Student: The target is a bacterial DUF5675 domain-containing protein, and the starting design is a 91-residue minibinder. How does it sit?

Target: MKKMIIKRIEEIKDATIGVFSIFDELGDELLTGYTLEPEGPDTTVSNQDKRIPQGRYNAVWSYSPKFKRKLPLLFNEAVSKDRRILIHQGRYGSDTSGCIIIGSDLGKNGIFNSIKKFKEFLEVVKFDDFIVEIDNAGAI

Starting design: GDEAIRAEMERLMAEFQALAAQGKLAKLSEGEALYLFERAFRQRMANLGISDDELDAMMAHLDDDSDDLLARGWRELKRRFHEMMAELRRQ

Backbone model:
């Protein structure tokens, strides 16, 4: 099963910047990029526009009416599927809606080239289920 | 101008090649190293008087096959960075 590791490295205006890597079952790195999530602190509570707790998540594929496609849905024992934490494309913290955005490049207040990065992501994970590990690097 | 931008890009690449040779990138993931590389890039461009807004505009259109010389230079610099990291991983 592939593994996505997200390291949260910086808080910016109303958002959290991270870096991600995706590894295959042999531990070889397949893809890297940036994440954008809501600001901290971590919470399990829905509808607070805050990021989910660091830890290990299952990622399964769920249809999103908003994006009209299947997207990864994260869940674990503390964060149920009902919180609807998705990985998707976007640019700014306001676009997260509690979710995780991926992109190729940093901006002053967000990330860029999310559509291309998401396409690369799909080519790597191929709609298989995967593991997501989220780490608050240092005291973030 | 263009010559100053190109020189700073080469200096940035040389800086990170030196860090790699010194073993200072070995503990970082490729993404962590890229983050540092991109922050250093923004600082070097700022020192040449290129604003964050100008850089954001360039970054937002990297996928548009722009003829912008800054965008083309940055795409090539990132490609060279990824090649350096791949070589480092093989060692």
């Amino acid at each position: 099963m592939k593994k996505m590791i997200i390291k949260r490295i910086e808080e910016i205006k109303d958002a959290t910047i991270g870096v991600f890597s995706i590894f295959d079952e042999l531990g070889d790195e397949l893809l890297t990029g940036y994440t954008l999530e809501p600001e901290g602190p971590d919470t399990t509570v829905s509808n607070q526009d805050k990021r989910i707790p660091q830890g290990r998540y299952n990622a399964v594929w769920s249809y999103s009416p908003k994006f009209k496609r299947k997207l990864p849905l994260l869940f674990n024992e503390a964060v149920s599927k009902d919180r609807r934490i998705l990985i998707h494309q976007g640019r700014y913290g306001s676009d997260t809606s509690g979710c995780i955005i991926i992109g190729s490049d940093l901006g002053k207040n967000g990330i860029f080239n999310s559509i291309k990065k998401f396409k690369e992501f799909l080519e790597v994970v191929k709609f298989d289920d995967f593991i997501v590990e989220i780490d608050n690097a240092g005291a973030i | 101008g263009d010559e100053a931008i190109r020189a700073e890009m080469e200096r940035l690449m040389a800086e990170f090649q030196a860090l790699a040779a010194q073993g200072k990138l070995a503990k970082l993931s490729e993404g962590e190293a890229l983050y540092l590389f991109e922050r250093a890039f923004r600082q070097r461009m700022a020192n040449l008087g290129i604003s964050d807004d100008e850089l954001d505009a360039m970054m937002a259109h990297l996928d548009d096959d722009s003829d912008d010389l800054l965008a083309r230079g940055w795409r090539e610099l990132k490609r060279r960075f990824h090649e350096m990291m791949a070589e480092l991983r093989r060692q």

Tutor: The binder's second helix lies across target strands bearing Lys7, Glu10, Thr32 and Tyr34. Its second, third and fourth helices all meet a target loop running from Ser104 to Asn113. Every structure and binding outcome here is computed rather than measured.

Student: The first trial is E30T. Binder Glu30 rests on target Thr32, near target Glu29. If I can only afford swaps that improve binding, does it qualify?

Tutor: It does; predicted binding goes up. Thr30 stays against Thr32 and hydrogen-bonds to Glu29, so a likely repulsion between acids gives way to a favorable contact. This becomes the current lead.

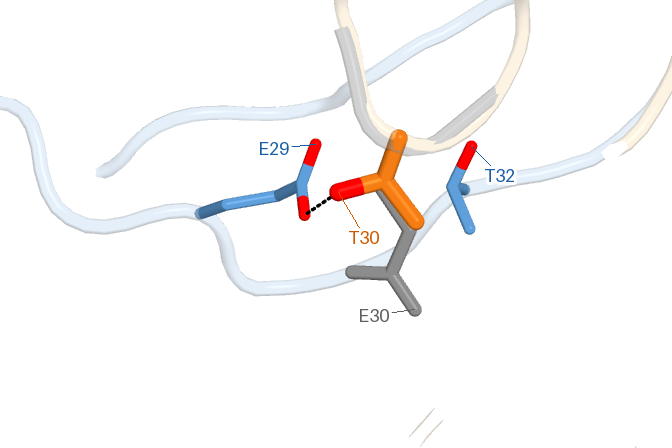
E30T beside target Glu29 and Thr32, with the old side chain gray, the new one orange and target residues blue. Dashes in these pictures mark polar contacts in a single prediction; the text counts only contacts that most of the models share.

Student: Next is D52E/H82F. Binder Asp52 lies against target Lys108, and His82 grazes target Thr32. Would you expect the pair to destabilise the complex?

Tutor: No, the complex is likely stabilised, and both swaps join the current lead. Glu52 still lies against Lys108, while Phe82 has no lasting target contact. The contacts don't explain the gain, and neither swap can be credited alone.

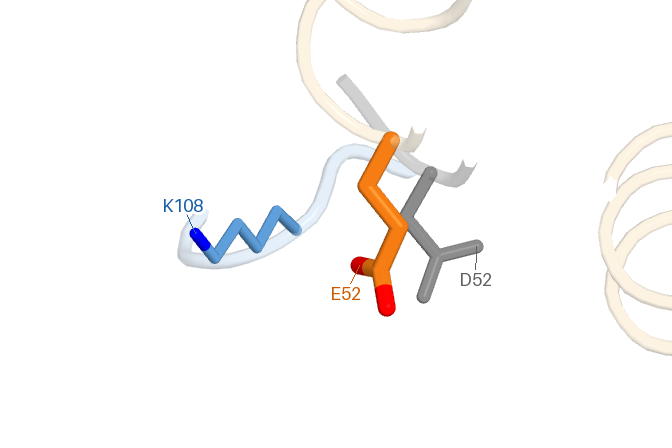
D52E beside target Lys108.

Student: Binder Glu38 hydrogen-bonds to target Tyr34 and the Leu106 backbone, touching both residues and the like-charged Asp105. How would you characterise E38L?

Tutor: Predicted binding is essentially unchanged, so the current lead stands. Leu38 sits against Tyr34 and Leu106 without hydrogen bonds, and binder Arg42 slips off target Gly107. Relief from the charge clash may offset the lost contacts.

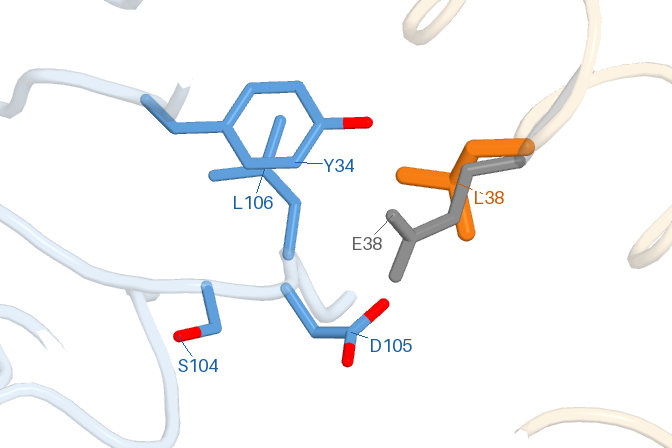
E38L among target Tyr34, Ser104, Asp105 and Leu106.

Student: Binder Glu32 forms a salt bridge with target Lys7. Does E32I earn a place in my budget?

Tutor: It doesn't; predicted binding is flat. Ile32 leaves Lys7 and meets target Val19, perhaps trading the salt bridge for a hydrophobic contact of similar worth.

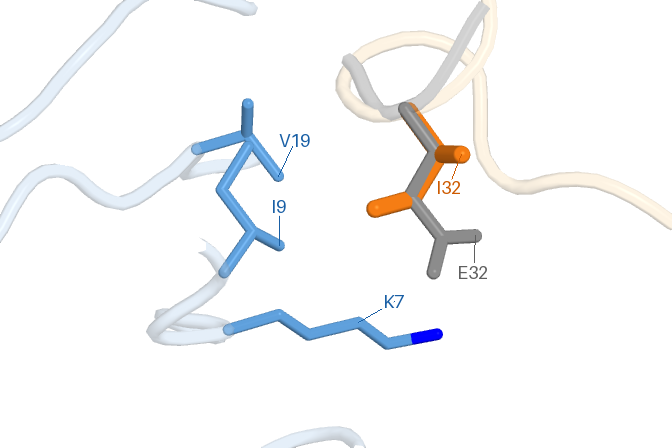
E32I near target Lys7, Ile9 and Val19.

Student: E38K reverses the charge of Glu38, which sits by target Asp105 and bonds to Tyr34 and Leu106. Is that destabilising?

Tutor: Yes, the complex is likely much less stable. Lys38 gains a salt bridge to Asp105 and a hydrogen bond to the target's Ser104 backbone, but loses the original bonds. Binder Arg39 also loses its salt bridge to target Glu10. Lysine may disturb the surrounding fit, and it adds positive charge where binder Lys78 already paired with Asp105 at the start.

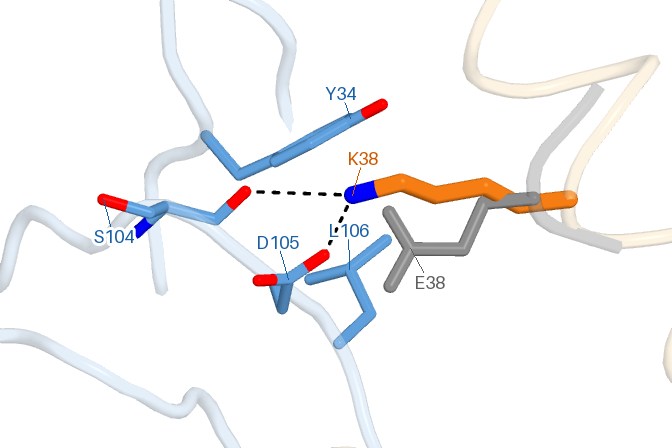
E38K among target Tyr34, Ser104, Asp105 and Leu106.

Student: What about E38P/A60L? Besides Glu38, with its bonds to target Tyr34 and Leu106, this changes binder Ala60, which touches target Phe112.

Tutor: Predicted binding is badly impaired. Pro38 touches only Leu106, while Leu60 reaches target Arg91 as well as Phe112. Binder Leu34 and Tyr35 stop resting on target Tyr34. Proline plausibly distorts the second helix, though this trial cannot separate the swaps.

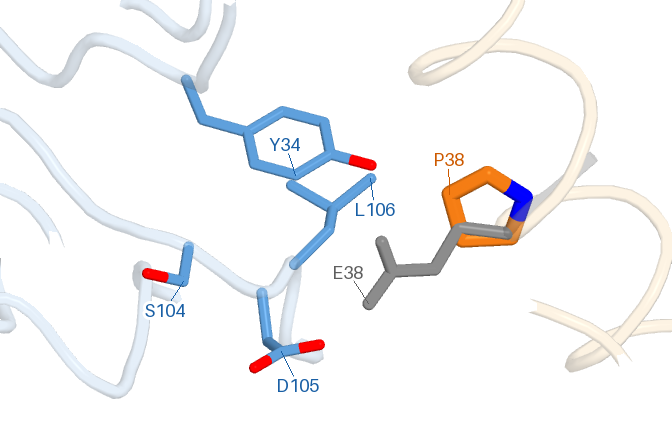
E38P among target Tyr34, Ser104, Asp105 and Leu106.

Student: E38H puts an imidazole where Glu38 contacts target Tyr34, Asp105 and Leu106. Is it worth paying for?

Tutor: No, predicted binding holds level. His38 reproduces glutamate's hydrogen bonds and packing without the negative charge. Removing that charge apparently isn't enough by itself.

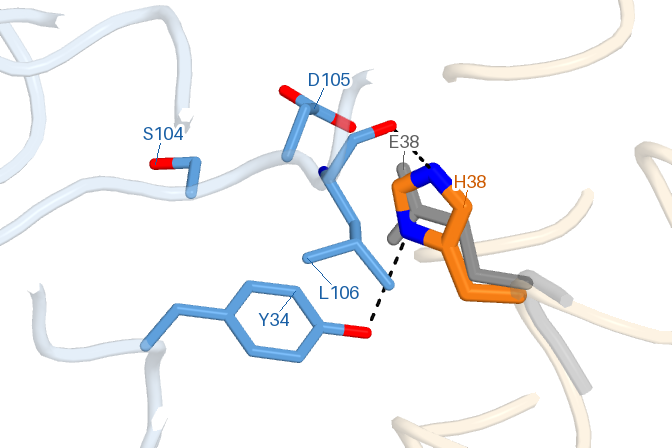
E38H among target Tyr34, Ser104, Asp105 and Leu106.

Student: Binder Asp56 lies along target Gly107, Lys108 and Phe112, hydrogen-bonding to the Lys108 backbone. Would D56T unsettle the complex?

Tutor: Yes, it is likely destabilised. Thr56 keeps only Phe112, and binder Arg42 and Glu52 lose their contacts with Gly107 and Lys108. Aspartate's backbone bond may hold this stretch of loop against its neighbors.

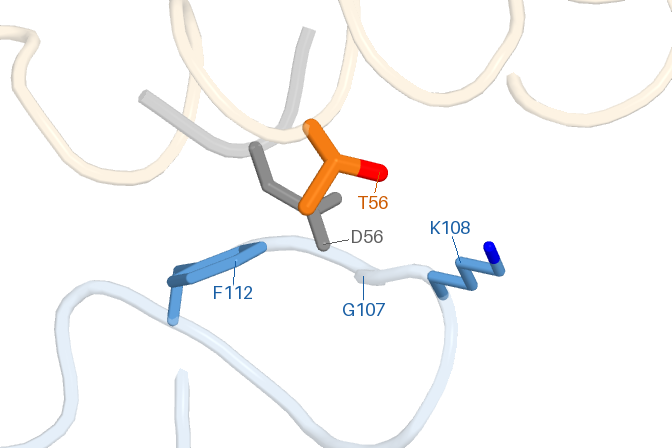
D56T beside target Gly107, Lys108 and Phe112.

Student: How would you describe E38N, a shorter amide in place of the glutamate that bonds to target Tyr34 and Leu106?

Tutor: Predicted binding improves, and this becomes the current lead. Asn38 keeps just the hydrogen bond to the Leu106 backbone, while binder Arg42 loses its own bond there. A compact, neutral side chain may make that bond comfortably without repelling target Asp105. Since histidine also bonded there without a gain, size may matter too.

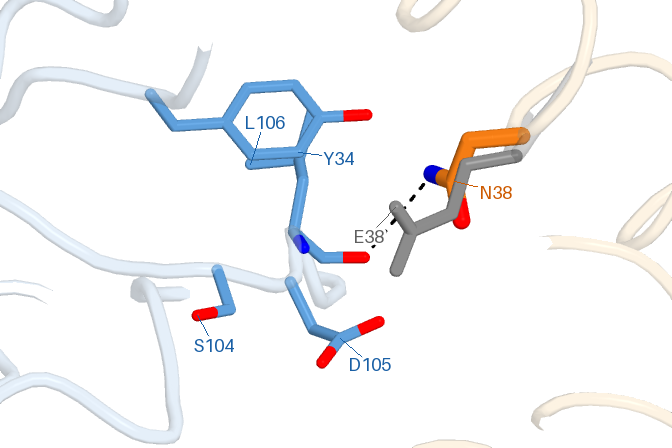
E38N among target Tyr34, Ser104, Asp105 and Leu106.

Student: In D63N/R75K, binder Asp63 starts with a salt bridge to target Lys116, and Arg75 has no persistent target contact. Does the pair make my budget?

Tutor: It doesn't; expected binding stays about the same. Asn63 hydrogen-bonds to target Asn113 instead, and Lys75 makes no steady contact either. The new bond may compensate for the salt bridge.

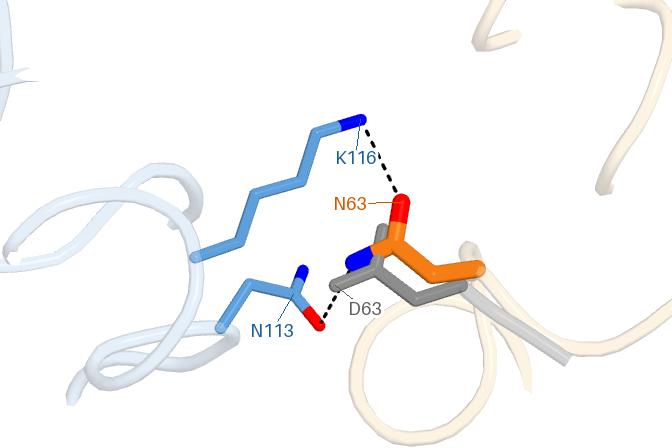
D63N near target Asn113 and Lys116.

Student: Asp56 still touches target Gly107 and Phe112 and bonds to the Lys108 backbone. Would you expect D56Y to cost stability?

Tutor: Yes, the predicted loss is large. Tyr56 leans on Lys108 and Phe112 but lacks the backbone bond. Binder Arg42 leaves Gly107, Ala60 leaves Phe112, and Met59 loses its backbone bond to target Asn113. As with threonine, the anchor seems to be missing, and the ring's bulk may push the loop away.

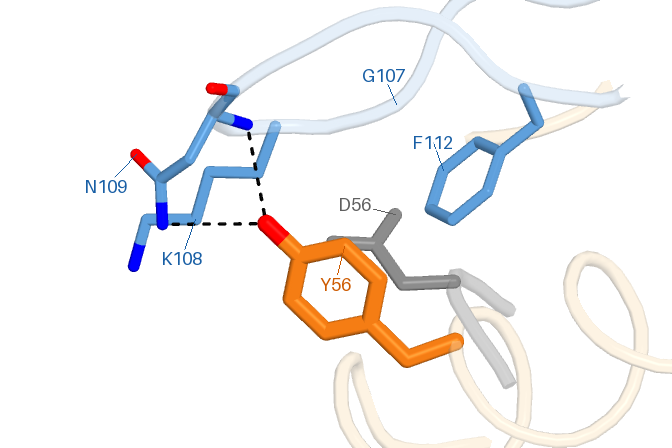
D56Y beside target Gly107, Lys108, Asn109 and Phe112.

Student: How does A60L fare alone, enlarging the alanine that touches target Phe112?

Tutor: Predicted binding is about unchanged, so Ala60 stays. Leu60 adds target Arg91, but binder Met59 and Asp63 stop packing against target Asp105 and Lys116, so gains and losses may cancel. This points to proline as the problem in E38P/A60L, although the current lead has changed since then.

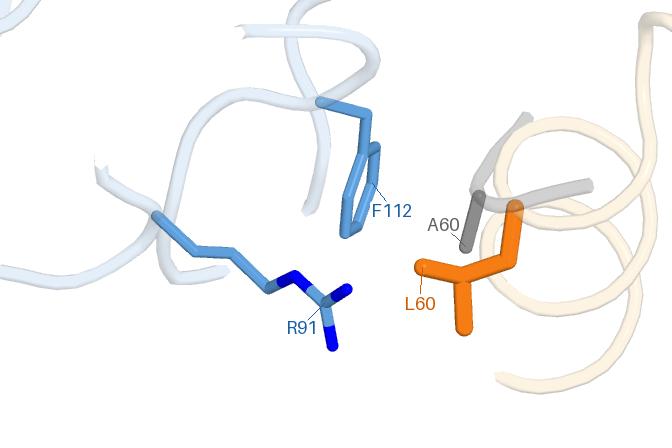
A60L beside target Arg91 and Phe112.

Student: Now N38W/W74H. Binder Asn38 bonds to the target's Leu106 backbone, and Trp74 to target Asp105. Should I spend on it?

Tutor: No, predicted binding falls sharply. Both bonds disappear: Trp38 only skims target Tyr34, and His74 hardly reaches Asp105. Tryptophan may be too bulky at 38, but either swap could contribute.

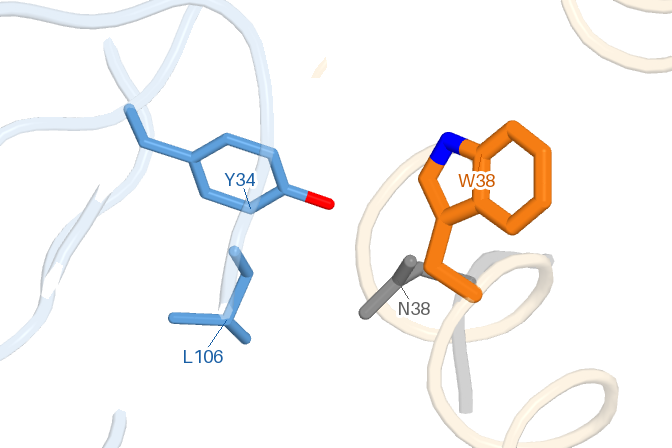
N38W near target Tyr34 and Leu106.

Student: Binder Gly31 only brushes target Val19, Ser21 and Thr32. Is G31W likely to destabilise things?

Tutor: Yes, the complex is likely far less stable. Trp31 spreads over target Val19, Thr32, Gly33, Tyr34 and Ser104 and hydrogen-bonds to Thr32. However, binder Thr30 loses its hold on target Glu29 and Thr32. The ring probably wedges in where the helix needs a close approach, so more contact needn't mean a better fit.

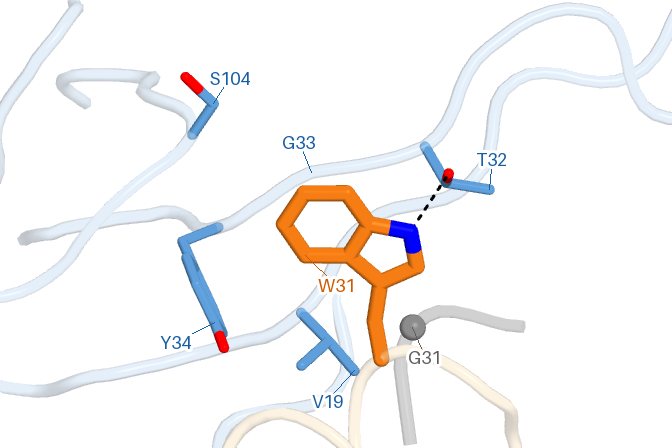
G31W against target Val19, Thr32, Gly33, Tyr34 and Ser104.

Student: What is the verdict on L62I/R89K? Binder Leu62 grazes target Asp105 and Asn113, and Arg89 grazes target Glu29.

Tutor: Predicted binding is impaired. The new residues touch those same partners just as faintly. Nearby, binder Met59 loses its backbone bond to Asn113, while Asp63 gains a bond there and stops packing on target Lys116. Isoleucine's branching might reshape the binder's loop, but the cause is uncertain.

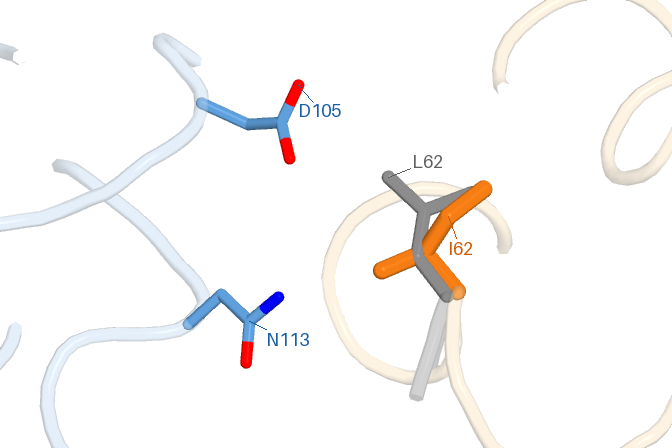
L62I near target Asp105 and Asn113.

Student: W74Y replaces the binder tryptophan that hydrogen-bonds to target Asp105. Does that qualify for my budget?

Tutor: It doesn't; predicted binding is flat. Tyr74 scarcely meets Asp105, while binder Asn38 and Glu52 settle against target Leu106 and Lys108. The bond looks dispensable here, which hints that losing it doesn't alone explain N38W/W74H.

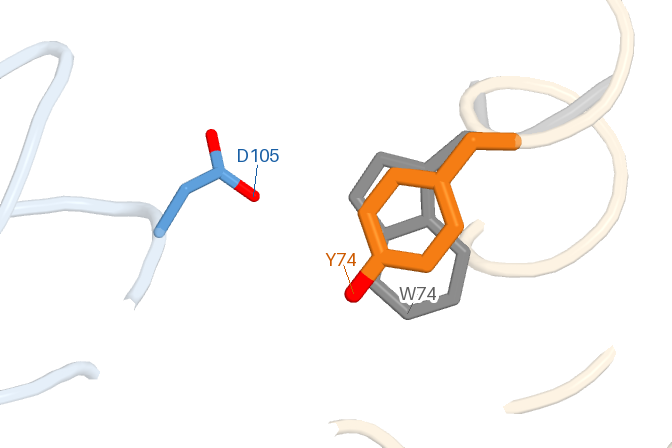
W74Y beside target Asp105.

Student: In the current lead, binder Glu52 and Phe82 make only glancing contact with target Lys108 and Thr32, respectively. Would E52M/F82I destabilise the complex?

Tutor: Yes, it is likely destabilised. Met52 rests on Lys108, and Ile82 has no steady target contact. Binder Leu34 leaves target Tyr34, and Trp74 loses its bond to target Asp105. Losing the acid near Lys108 could matter, as could altered packing within the binder; the trial cannot tell them apart.

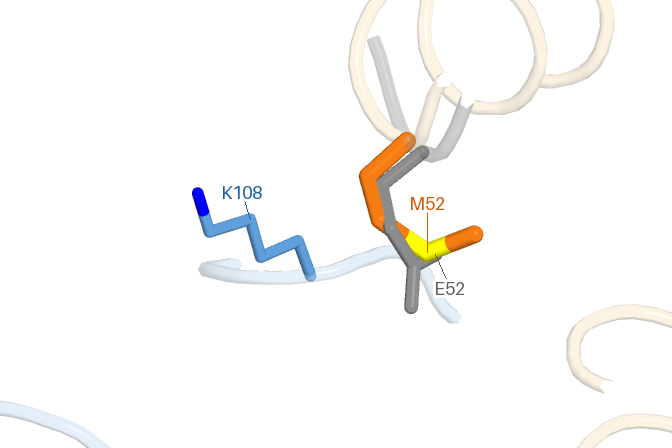
E52M beside target Lys108.

Student: Which design comes out best overall?

Tutor: The one carrying E30T/E38N/D52E/H82F. It is predicted to bind far better than the start, with a confidently modelled interface.

Final design: GDEAIRAEMERLMAEFQALAAQGKLAKLSTGEALYLFNRAFRQRMANLGISEDELDAMMAHLDDDSDDLLARGWRELKRRFFEMMAELRRQ

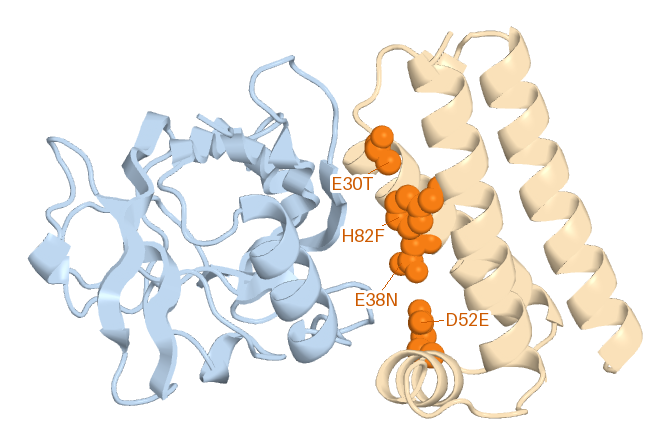
The whole final complex, with the target pale blue, the binder pale orange and side chains that differ from the start as orange spheres.

Student: So what does this target want from a binder?

Tutor: Along the target's strands, the predictions favor threonine over glutamate at binder position 30, beside target Glu29, and glycine over a bulky ring at 31. Binder Leu34 and Tyr35 cover target Tyr34, with Tyr35 also bonding to target Glu10, though neither was varied.

At the target's loop, they favor compact side chains that hydrogen-bond to its backbone: binder Asn38 to Leu106, and Asp56 to Lys108. Binder Met59 and Ala60 rest on target Phe112, and Lys78 pairs with target Asp105. Glu52 and Phe82 are favored as a pair, for unclear reasons. Positions 32, 60, 63 and 74 tolerate the substitutions tried, without predicted gain.

The predictions argue against lysine at 38, probably proline and tryptophan there too, threonine or tyrosine at 56, and the L62I/R89K pair. Above all, they disfavor adding bulk that wins new contacts while dislodging its neighbors.